Designing an antibody Fv against an acyl carrier protein

The target is the acyl carrier protein of Azorhizobium caulinodans: MSDIAERVKKIVAEHLGVEPEKVTENASFIDDLGADSLDTVELVMAFEEAFNTEIPDDAAETILTVGDAIKFLEKNAG

The starting Fv is: VH: EVQLVQSGAEVKKPGESLKISCKGSGYNFTSLVIGWVRQMPGKGLEWMGMIYLKNNEIRYSPSFQGQVTISADKSITTAYLQWSSLKASDTAMYYCARVERGGRLYLSNPWGQGTLVTVSS VL: DIVMTQTPLSSPVTLGQPASISCRSSQSLQDIFGNNYLSWLQQRPGQPPRLLIYKASNRESGVPDRFSGSGAGTDFTLKISRVEAEDVGVYYCMQNQRKVITFGGGTKVEIK

Here is the predicted structure of the unmutated complex.
Amino acid sequence: MSDIAERVKKIVAEHLGVEPEKVTENASFIDDLGADSLDTVELVMAFEEAFNTEIPDDAAETILTVGDAIKFLEKNAG
Amino acid sequence: EVQLVQSGAEVKKPGESLKISCKGSGYNFTSLVIGWVRQMPGKGLEWMGMIYLKNNEIRYSPSFQGQVTISADKSITTAYLQWSSLKASDTAMYYCARVERGGRLYLSNPWGQGTLVTVSS
Amino acid sequence: DIVMTQTPLSSPVTLGQPASISCRSSQSLQDIFGNNYLSWLQQRPGQPPRLLIYKASNRESGVPDRFSGSGAGTDFTLKISRVEAEDVGVYYCMQNQRKVITFGGGTKVEIK
Repeated sequence: MSDIAERVKKIVAEHLGVEPEKVTENASFIDDLGADSLDTVELVMAFEEAFNTEIPDDAAETILTVGDAIKFLEKNAG
Repeated sequence: EVQLVQSGAEVKKPGESLKISCKGSGYNFTSLVIGWVRQMPGKGLEWMGMIYLKNNEIRYSPSFQGQVTISADKSITTAYLQWSSLKASDTAMYYCARVERGGRLYLSNPWGQGTLVTVSS
Repeated sequence: DIVMTQTPLSSPVTLGQPASISCRSSQSLQDIFGNNYLSWLQQRPGQPPRLLIYKASNRESGVPDRFSGSGAGTDFTLKISRVEAEDVGVYYCMQNQRKVITFGGGTKVEIK
């Protein structure tokens, strides 16, 4: 598991209050992890802070699963 | 530094509408989240809801869902609290506060100065 | 919703003496990582509330070190080591463990 992947999973588990084993790459924030619409907005902001990067609104709209977040951050985080 | 400035005190009659405002000032407004809190005379604090100004995503307290409308205009960094038909029981001090992240969203600093709303026949 | 119960309702204190305020929650405020989502607010007479402590024990920037928070799970304490005249006001605990934020009923601190 990449350092970015592990850090993303930790952020998601802590933020949503879910067990780490439920935070799989295929897990949907809303459907599988119980996020509401404000939670998903807050998660994107948390990722921007943790990885010192910007996530444009159009990219944020495509980040629906844990794996989506990991892929974006692996490609764009410096 | 972020400051929150609220609109002035209001004296209204039952059945009237009202919209009060909370304007943020300072730099870096793109991620501002604003919470609204009611304090009835001589009573404690009640969380009403919060709004993310960037995209207007709202979370209401169940006690206030359908009772008030929270909205925002990000172009002027302002959040609003609105009633379509005021009741005498809406008489209270209303605060806005910055919502911060610390694993979960919480009411932080700063707070607005408060808007006193008095509803009497 | 999580019910927050504060004691005492009123805490008259001699200037320079300690004060201690208790807050109990109906459900644990601790997450699976051990974070406790409990904050303490101060409301001085005629003023808006002010955050003092977040995550049970973290002092907000600019808050004097005479304020300290402790506790975990369902039992939390705010201590003022030496009460000053400016500390007069009402103190509230606030939980954000769940999406619905709730407050305790408040504790009035006053100089006797």

The site is mostly helical, with acidic residues such as E14, D39, E42 and E49 alongside nonpolar L38, V41 and M45. Binder residues are marked HC (heavy chain) or LC (light chain), and unmarked residues are the target's. Numbering is sequential along each chain. All structures and outcomes here are computed, and none has been tested by experiment. Each trial edits the incumbent, the best design so far.

Trial 1. The edits are K to R at HC 54, R to L at HC 59 and Y to K at LC 37. HC K54 and LC Y37 graze the target, while HC R59 forms salt bridges with D36 and D39 and touches L38. Is predicted binding improved or set back?

Result: Set back. No reliable pose emerges. Losing the arginine's salt bridges is a plausible cause, though the other edits may contribute.

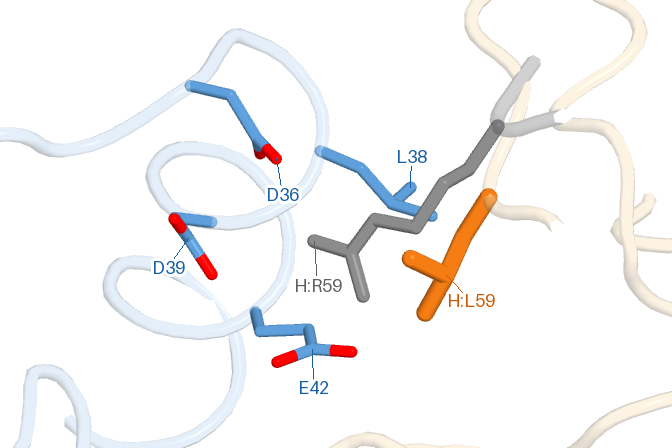
HC R to L at 59, with the old side chain gray, the new one orange, and target D36, L38, D39 and E42 blue. Dashes in these pictures mark polar contacts in a single prediction; the text counts only contacts that most of the models share.

Trial 2. The edit is Q to F at LC 97, which has no lasting target contact. Would this variant bind more weakly than the incumbent, or more strongly?

Result: Probably neither; the predictions are roughly equal, and the incumbent stays. The phenylalanine finds no stable partner either. The pose shifts, and the contacts gained and lost elsewhere may cancel.

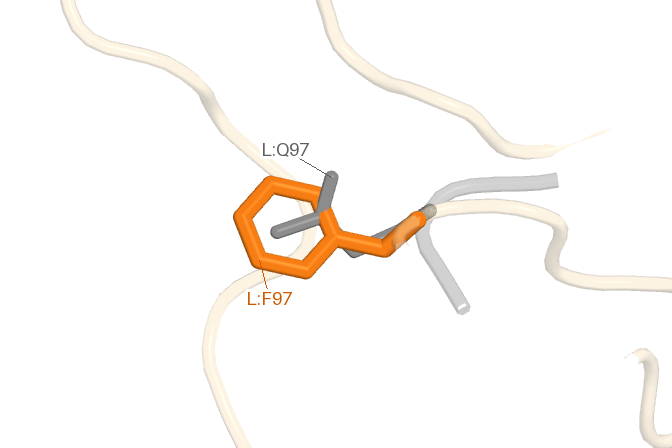
LC Q to F at 97, with no target residue near enough to draw.

Trial 3. The HC edits are E to Q at 57, R to G at 101 and L to S at 105, with F to I at LC 33. HC E57 skims S37, L38 and V41; HC R101 meets M45 and E49; HC L105 meets L38 and E42; LC F33 covers A13, E14 and P20. Would the variant bind less well?

Result: Yes, it is predicted to bind less well. Its placement is uncertain, perhaps because several large contact residues shrink at once.

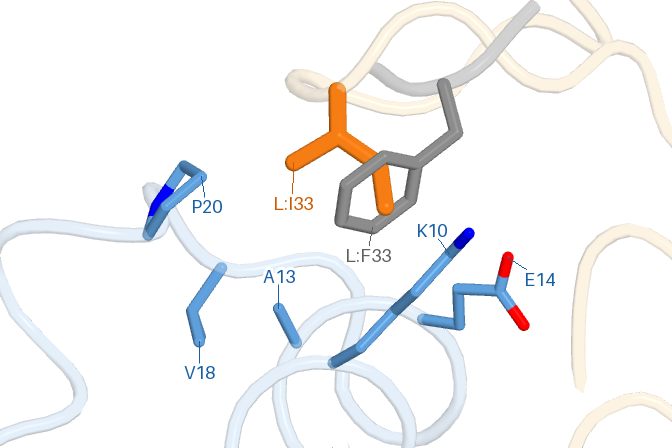
LC F to I at 33, with target A13, E14 and P20.

Trial 4. The edits are N to D at HC 55, E to Q at HC 57 and I to V at LC 32. Both HC residues make only glancing contact, and LC I32 rests on V18 and E19. Would the variant outcompete the incumbent?

Result: Yes, the prediction suggests so, and it becomes the incumbent. HC D55 hydrogen-bonds to S37, HC Q57 lies against D36 and L38, and LC V32 meets K10 and E14. A neutral amide may suit acidic D36, but no edit is isolated.

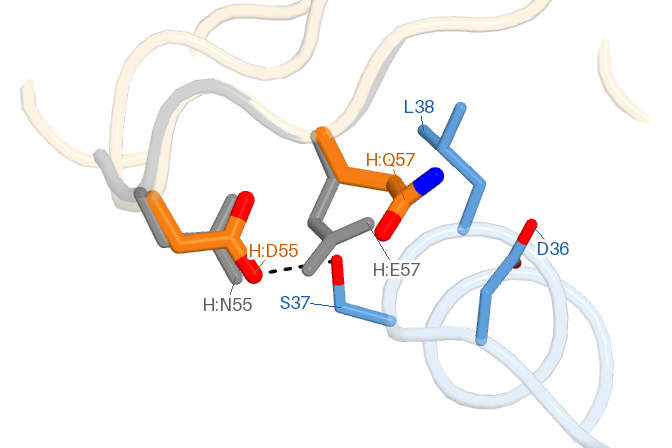
HC E to Q at 57 and N to D at 55 near target D36, S37 and L38, with the old binder overlaid on the new pose.

Trial 5. The edits are R to H at HC 104, L to R at HC 105 and F to A at LC 33. HC R104 pairs with E14, HC L105 contacts L38 and E42, and LC F33 covers K10, I11 and E14. Is this an improvement or a regression?

Result: A predicted regression. HC H104 moves to M45, A46 and E49, HC R105 only brushes M45, and LC A33 keeps just I11. The lost salt bridge and thinner packing probably outweigh the new contacts.

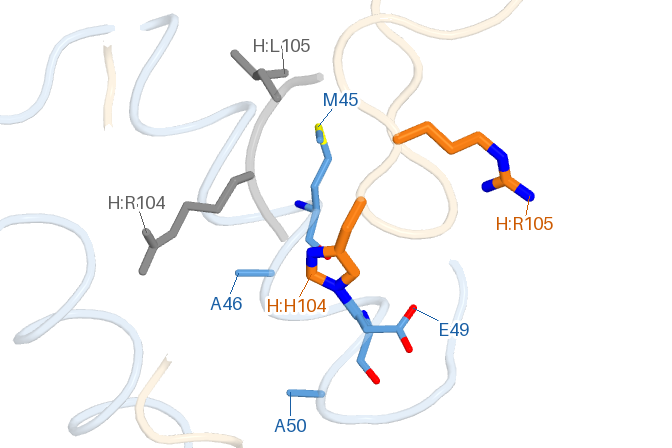
HC R to H at 104 and L to R at 105 near target M45, A46 and E49, with the old binder overlaid on the new pose.

Trial 6. The edit is Y to V at HC 52, whose ring lies across S37, L38 and V41. Would binding be weaker or stronger?

Result: Far weaker, by prediction. No dependable pose is found. Valine is probably too short to cover the surface that the ring spans.

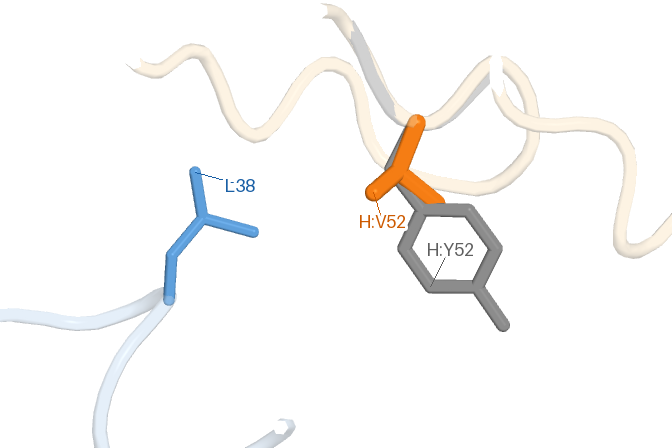
HC Y to V at 52 near target L38, with the old binder overlaid on the new pose.

Trial 7. The edits are Q to A at HC 57, L to F at HC 105 and K to R at LC 99. HC Q57 touches D36 and L38, HC L105 touches L38 and E42, and LC K99 pairs with D39. Would the variant bind less well?

Result: Yes, much less well in the prediction. Without a trustworthy pose, contacts cannot explain the loss.

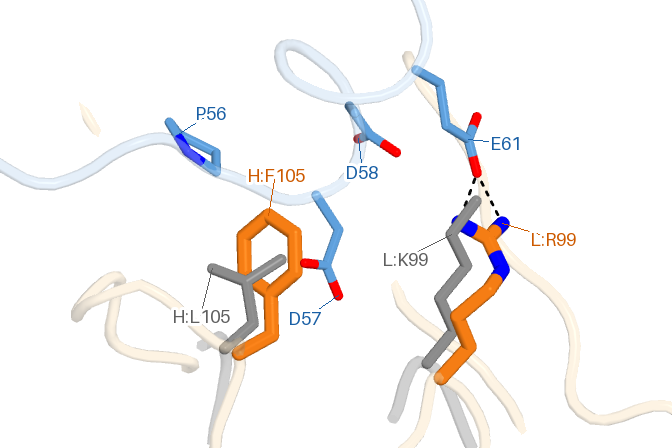
HC L to F at 105 and LC K to R at 99 near target P56, D57, D58 and E61, with the old binder overlaid on the new pose.

Trial 8. The edits, all HC, are S to D at 31, D to N at 55, Q to E at 57 and G to S at 103. HC S31 hydrogen-bonds to D57, HC D55 to S37 and the HC G103 backbone to H15; HC Q57 touches D36 and L38. Would the variant outcompete the incumbent?

Result: Plausibly not; they are predicted to be evenly matched, so the incumbent stays. HC N55 keeps the S37 bond, and HC S103 reaches A46 and E49. That gain may offset repulsion between HC D31 and D57, and between HC E57 and D36.

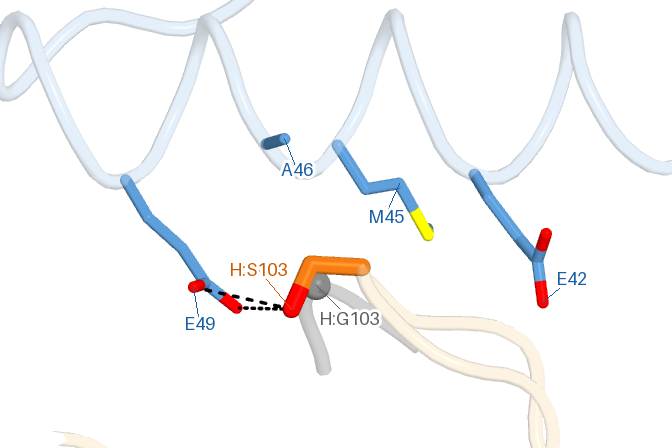
HC G to S at 103, with target E42, M45, A46 and E49.

Trial 9. The edits are R to H at HC 59, R to Y at HC 101 and F to I at LC 33. HC R59 bridges D36, D39 and E42, HC R101 leans on V41 and M45, and LC F33 covers K10, I11 and E14. Does binding improve or regress?

Result: It is predicted to regress, with no settled pose. Histidine, shorter and mostly uncharged, may replace arginine poorly among these acids, although that edit is not tested alone.

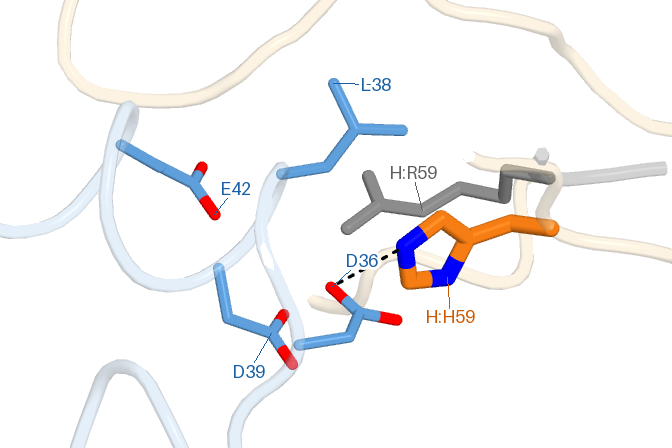
HC R to H at 59, with target D36, L38, D39 and E42.

Trial 10. The edit is R to G at HC 101, removing a side chain that rests on V41 and M45. Would binding be weaker or stronger?

Result: Stronger, the prediction says, and the edit is kept. HC G101 merely grazes M45, so contacts do not explain the gain. Glycine may relax the loop or relieve crowding.

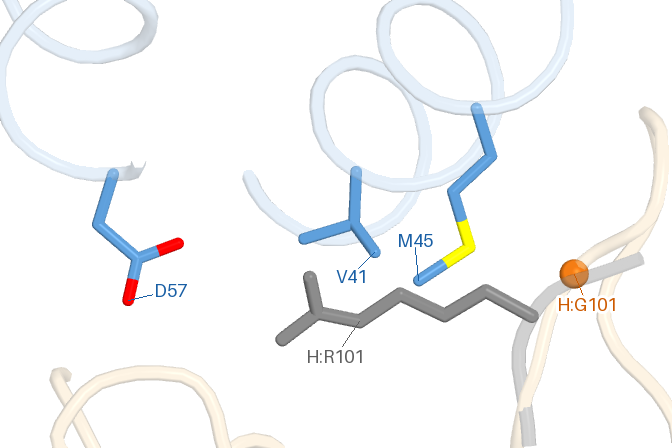
HC R to G at 101, with target V41, M45 and D57.

Trial 11. The edits are R to N at HC 104, D to K at LC 31 and F to Y at LC 33. HC R104 pairs with E14, LC D31 sits near that same acid, and LC F33 covers K10, I11 and E14. Would the variant bind less well?

Result: Yes, it is expected to. HC N104 meets H15 and E42, LC K31 touches E14, and LC Y33 hydrogen-bonds to the R7 backbone. These may not repay the lost salt bridges from HC 104 to E14 and HC R59 to D36.

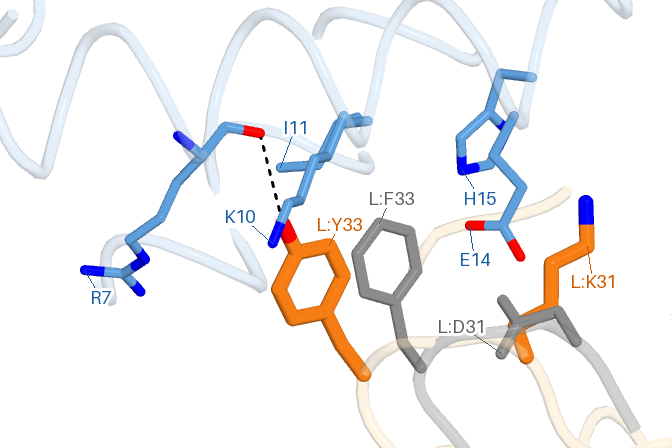
LC F to Y at 33 and D to K at 31, with target R7, K10, I11 and E14.

Trial 12. The edits are Q to E at HC 57, G to R at HC 101 and V to I at LC 32. HC Q57 touches D36 and L38, HC G101 skims M45, and LC V32 touches E14. Would the variant outcompete the incumbent?

Result: No, it is predicted to lose. HC E57 puts negative charge beside D36, HC R101 returns to V41 and M45, and LC I32 adds K10. Undoing trial 10 probably contributes, and repulsion may too.

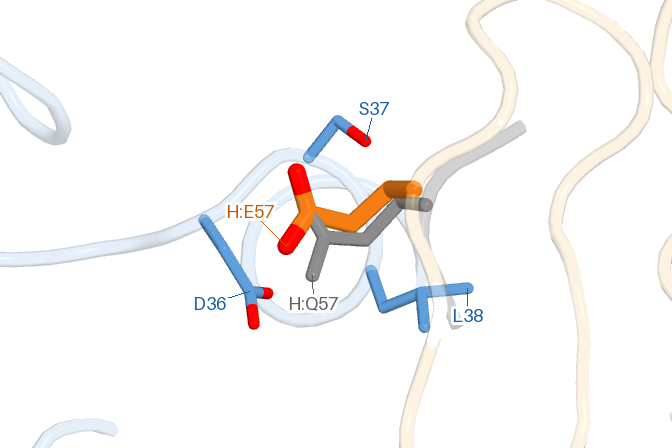
HC Q to E at 57, with target D36, S37 and L38.

Trial 13. The HC edits are T to R at 30, Q to K at 57 and I to Y at 58, with K to N at LC 55. HC T30 and HC I58 make slight contact, HC Q57 touches D36 and L38, and LC K55 pairs with E49. Is this an improvement or a regression?

Result: Neither; predicted binding is on par, and the incumbent stays. HC R30 bridges E54 and D57, HC K57 meets S37 and V41, and HC Y58 remains peripheral. Losing the E49 salt bridge and some L38 packing may cancel the gains.

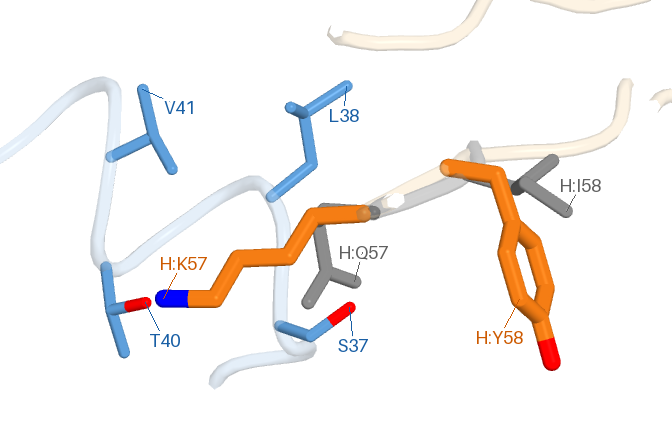
HC Q to K at 57 and I to Y at 58 near target S37, L38 and V41, with the old binder overlaid on the new pose.

Trial 14. The HC edits are S to N at 31, V to I at 33 and E to G at 100. HC S31 grazes D57, HC V33 rests on L38, and HC E100 grazes M45. Would binding be weaker or stronger?

Result: Stronger, as modelled, and all three edits carry forward. HC N31 hydrogen-bonds to D57, HC I33 keeps L38, and HC G100 has no persistent contact. The new bond and the removal of negative charge near an acidic target may both help.

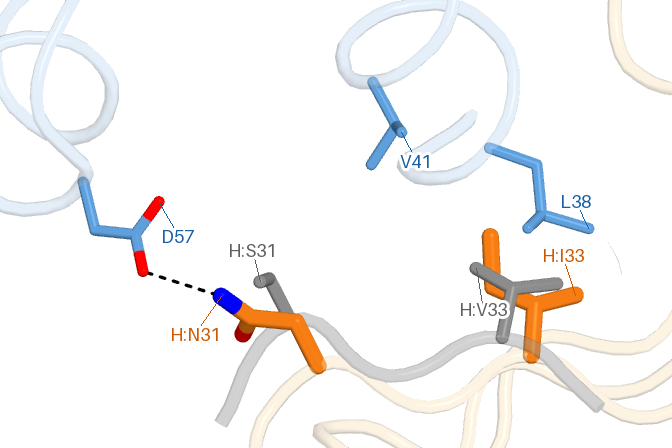
HC V to I at 33 and S to N at 31, with target L38, V41 and D57.

Trial 15. The edit is Y to W at HC 52, which covers S37, L38 and V41. Would the variant bind less well?

Result: Yes, by prediction. Tryptophan touches the same residues, but the D57 hydrogen bond passes from HC N31 to HC T30. The contacts give no clear cause; the larger ring may disturb the fit.

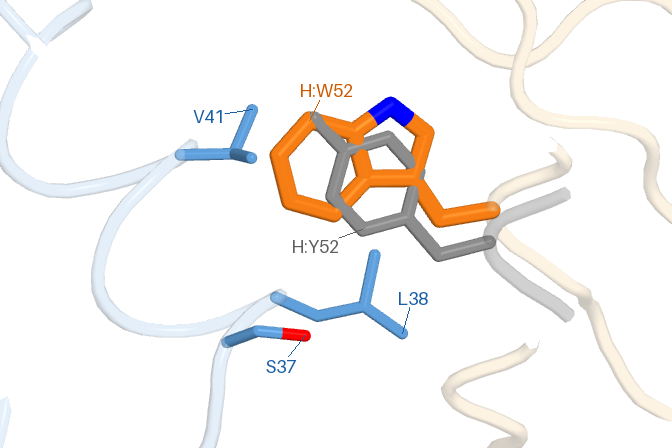
HC Y to W at 52, with target S37, L38 and V41.

Trial 16. The edits are Y to L at HC 52, G to I at HC 103 and Q to F at LC 97. HC Y52 covers S37, L38 and V41, the HC G103 backbone bonds to H15, and LC Q97 lacks a regular partner. Would the variant outcompete the incumbent?

Result: No, it is expected to lose. HC L52 keeps the same neighbours, HC I103 adds packing against H15 and E49, and LC F97 brushes E14. Given trials 6 and 15, the missing tyrosine is the likeliest cause.

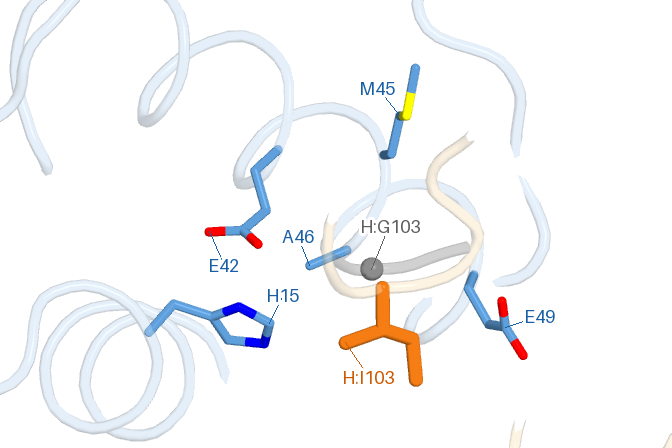
HC G to I at 103, with target H15, A46 and E49.

Trial 17. The edits are G to I at HC 103, L to S at HC 105, F to I at LC 33 and Y to Q at LC 37. HC G103 bonds to H15, HC L105 contacts L38 and E42, LC F33 covers K10, I11 and E14, and LC Y37 skims H15. Is this an improvement or a regression?

Result: A predicted improvement, and the new incumbent. HC I103 nestles among I11, A46, E49 and A50, while the HC G102 backbone bonds to that of A46. HC S105 hydrogen-bonds to E42, LC Q37 to E49, and LC I33 touches A50. The smaller side chains may make room for HC I103, but the credit belongs to the set.

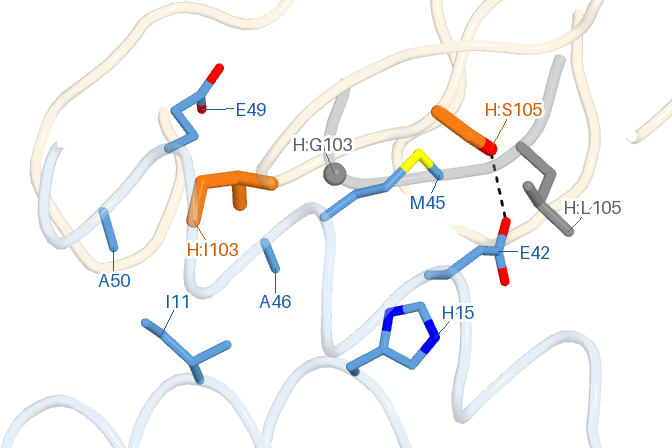
HC G to I at 103 and L to S at 105, with target I11, E42, A46, E49 and A50.

Trial 18. The edits are Q to E at HC 57, I to G at HC 103 and I to F at LC 33. HC Q57 hydrogen-bonds to D36, HC I103 contacts I11, A46, E49 and A50, and LC I33 touches A50. Would binding be weaker or stronger?

Result: Far weaker, as computed. HC E57 faces the like charge of D36, HC G103 returns to H15, and LC F33 to K10 and I11. Lost packing around A46 and A50 probably matters, perhaps compounded by repulsion.

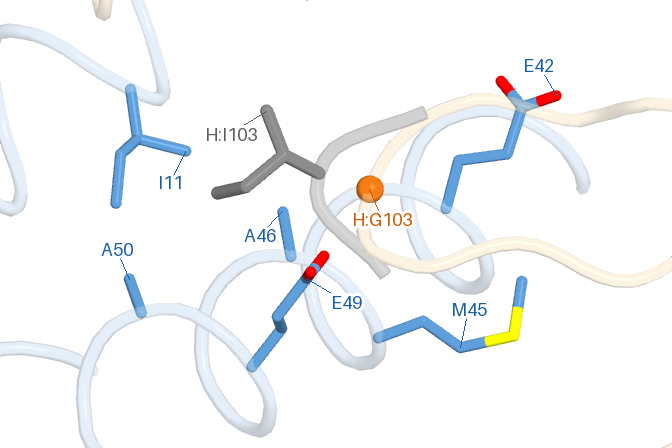
HC I to G at 103, with target I11, A46, E49 and A50.

The best design overall comes from trial 17 and also carries the edits of trials 4, 10 and 14. Its interface is modelled with confidence, and it is predicted to bind far better than the start.

Its sequence is: VH: EVQLVQSGAEVKKPGESLKISCKGSGYNFTNLIIGWVRQMPGKGLEWMGMIYLKDNQIRYSPSFQGQVTISADKSITTAYLQWSSLKASDTAMYYCARVGGGIRSYLSNPWGQGTLVTVSS VL: DIVMTQTPLSSPVTLGQPASISCRSSQSLQDVIGNNQLSWLQQRPGQPPRLLIYKASNRESGVPDRFSGSGAGTDFTLKISRVEAEDVGVYYCMQNQRKVITFGGGTKVEIK

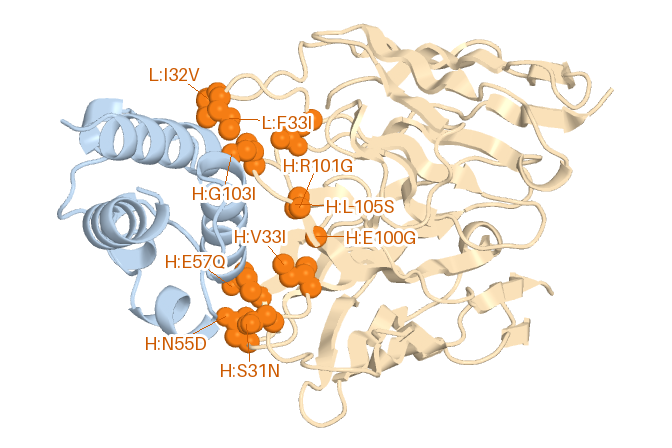
The final complex, with the target pale blue, the binder pale orange and side chains that differ from the start as orange spheres.

What does this target want from a binder? The predictions favor covering two nonpolar patches. HC I33, HC M50 and HC Y52 cover the one around L38 and V41, where tyrosine beats every replacement tried. HC I103, LC V32 and LC I33 cover the one around I11, A46 and A50, with glycine favored nearby at HC 101.

Around these patches, the predictions favor positive or neutral polar partners for the acids. HC R59 pairs with D39 and E42, HC R104 with E14, HC K54 with E61, LC K55 with E49 and LC K99 with D39. Hydrogen bonds join HC N31 to D57, HC Q57 to D36, HC S105 to E42 and LC Q37 to E49.

The predictions discourage replacing HC Y52. Less certainly, since the evidence comes from combined edits, they also discourage removing HC R59 or HC R104, shrinking HC I103, or placing an acid at HC 57. These preferences depend on context: the four edits that lose together in trial 3 all appear in the best design, among different neighbours.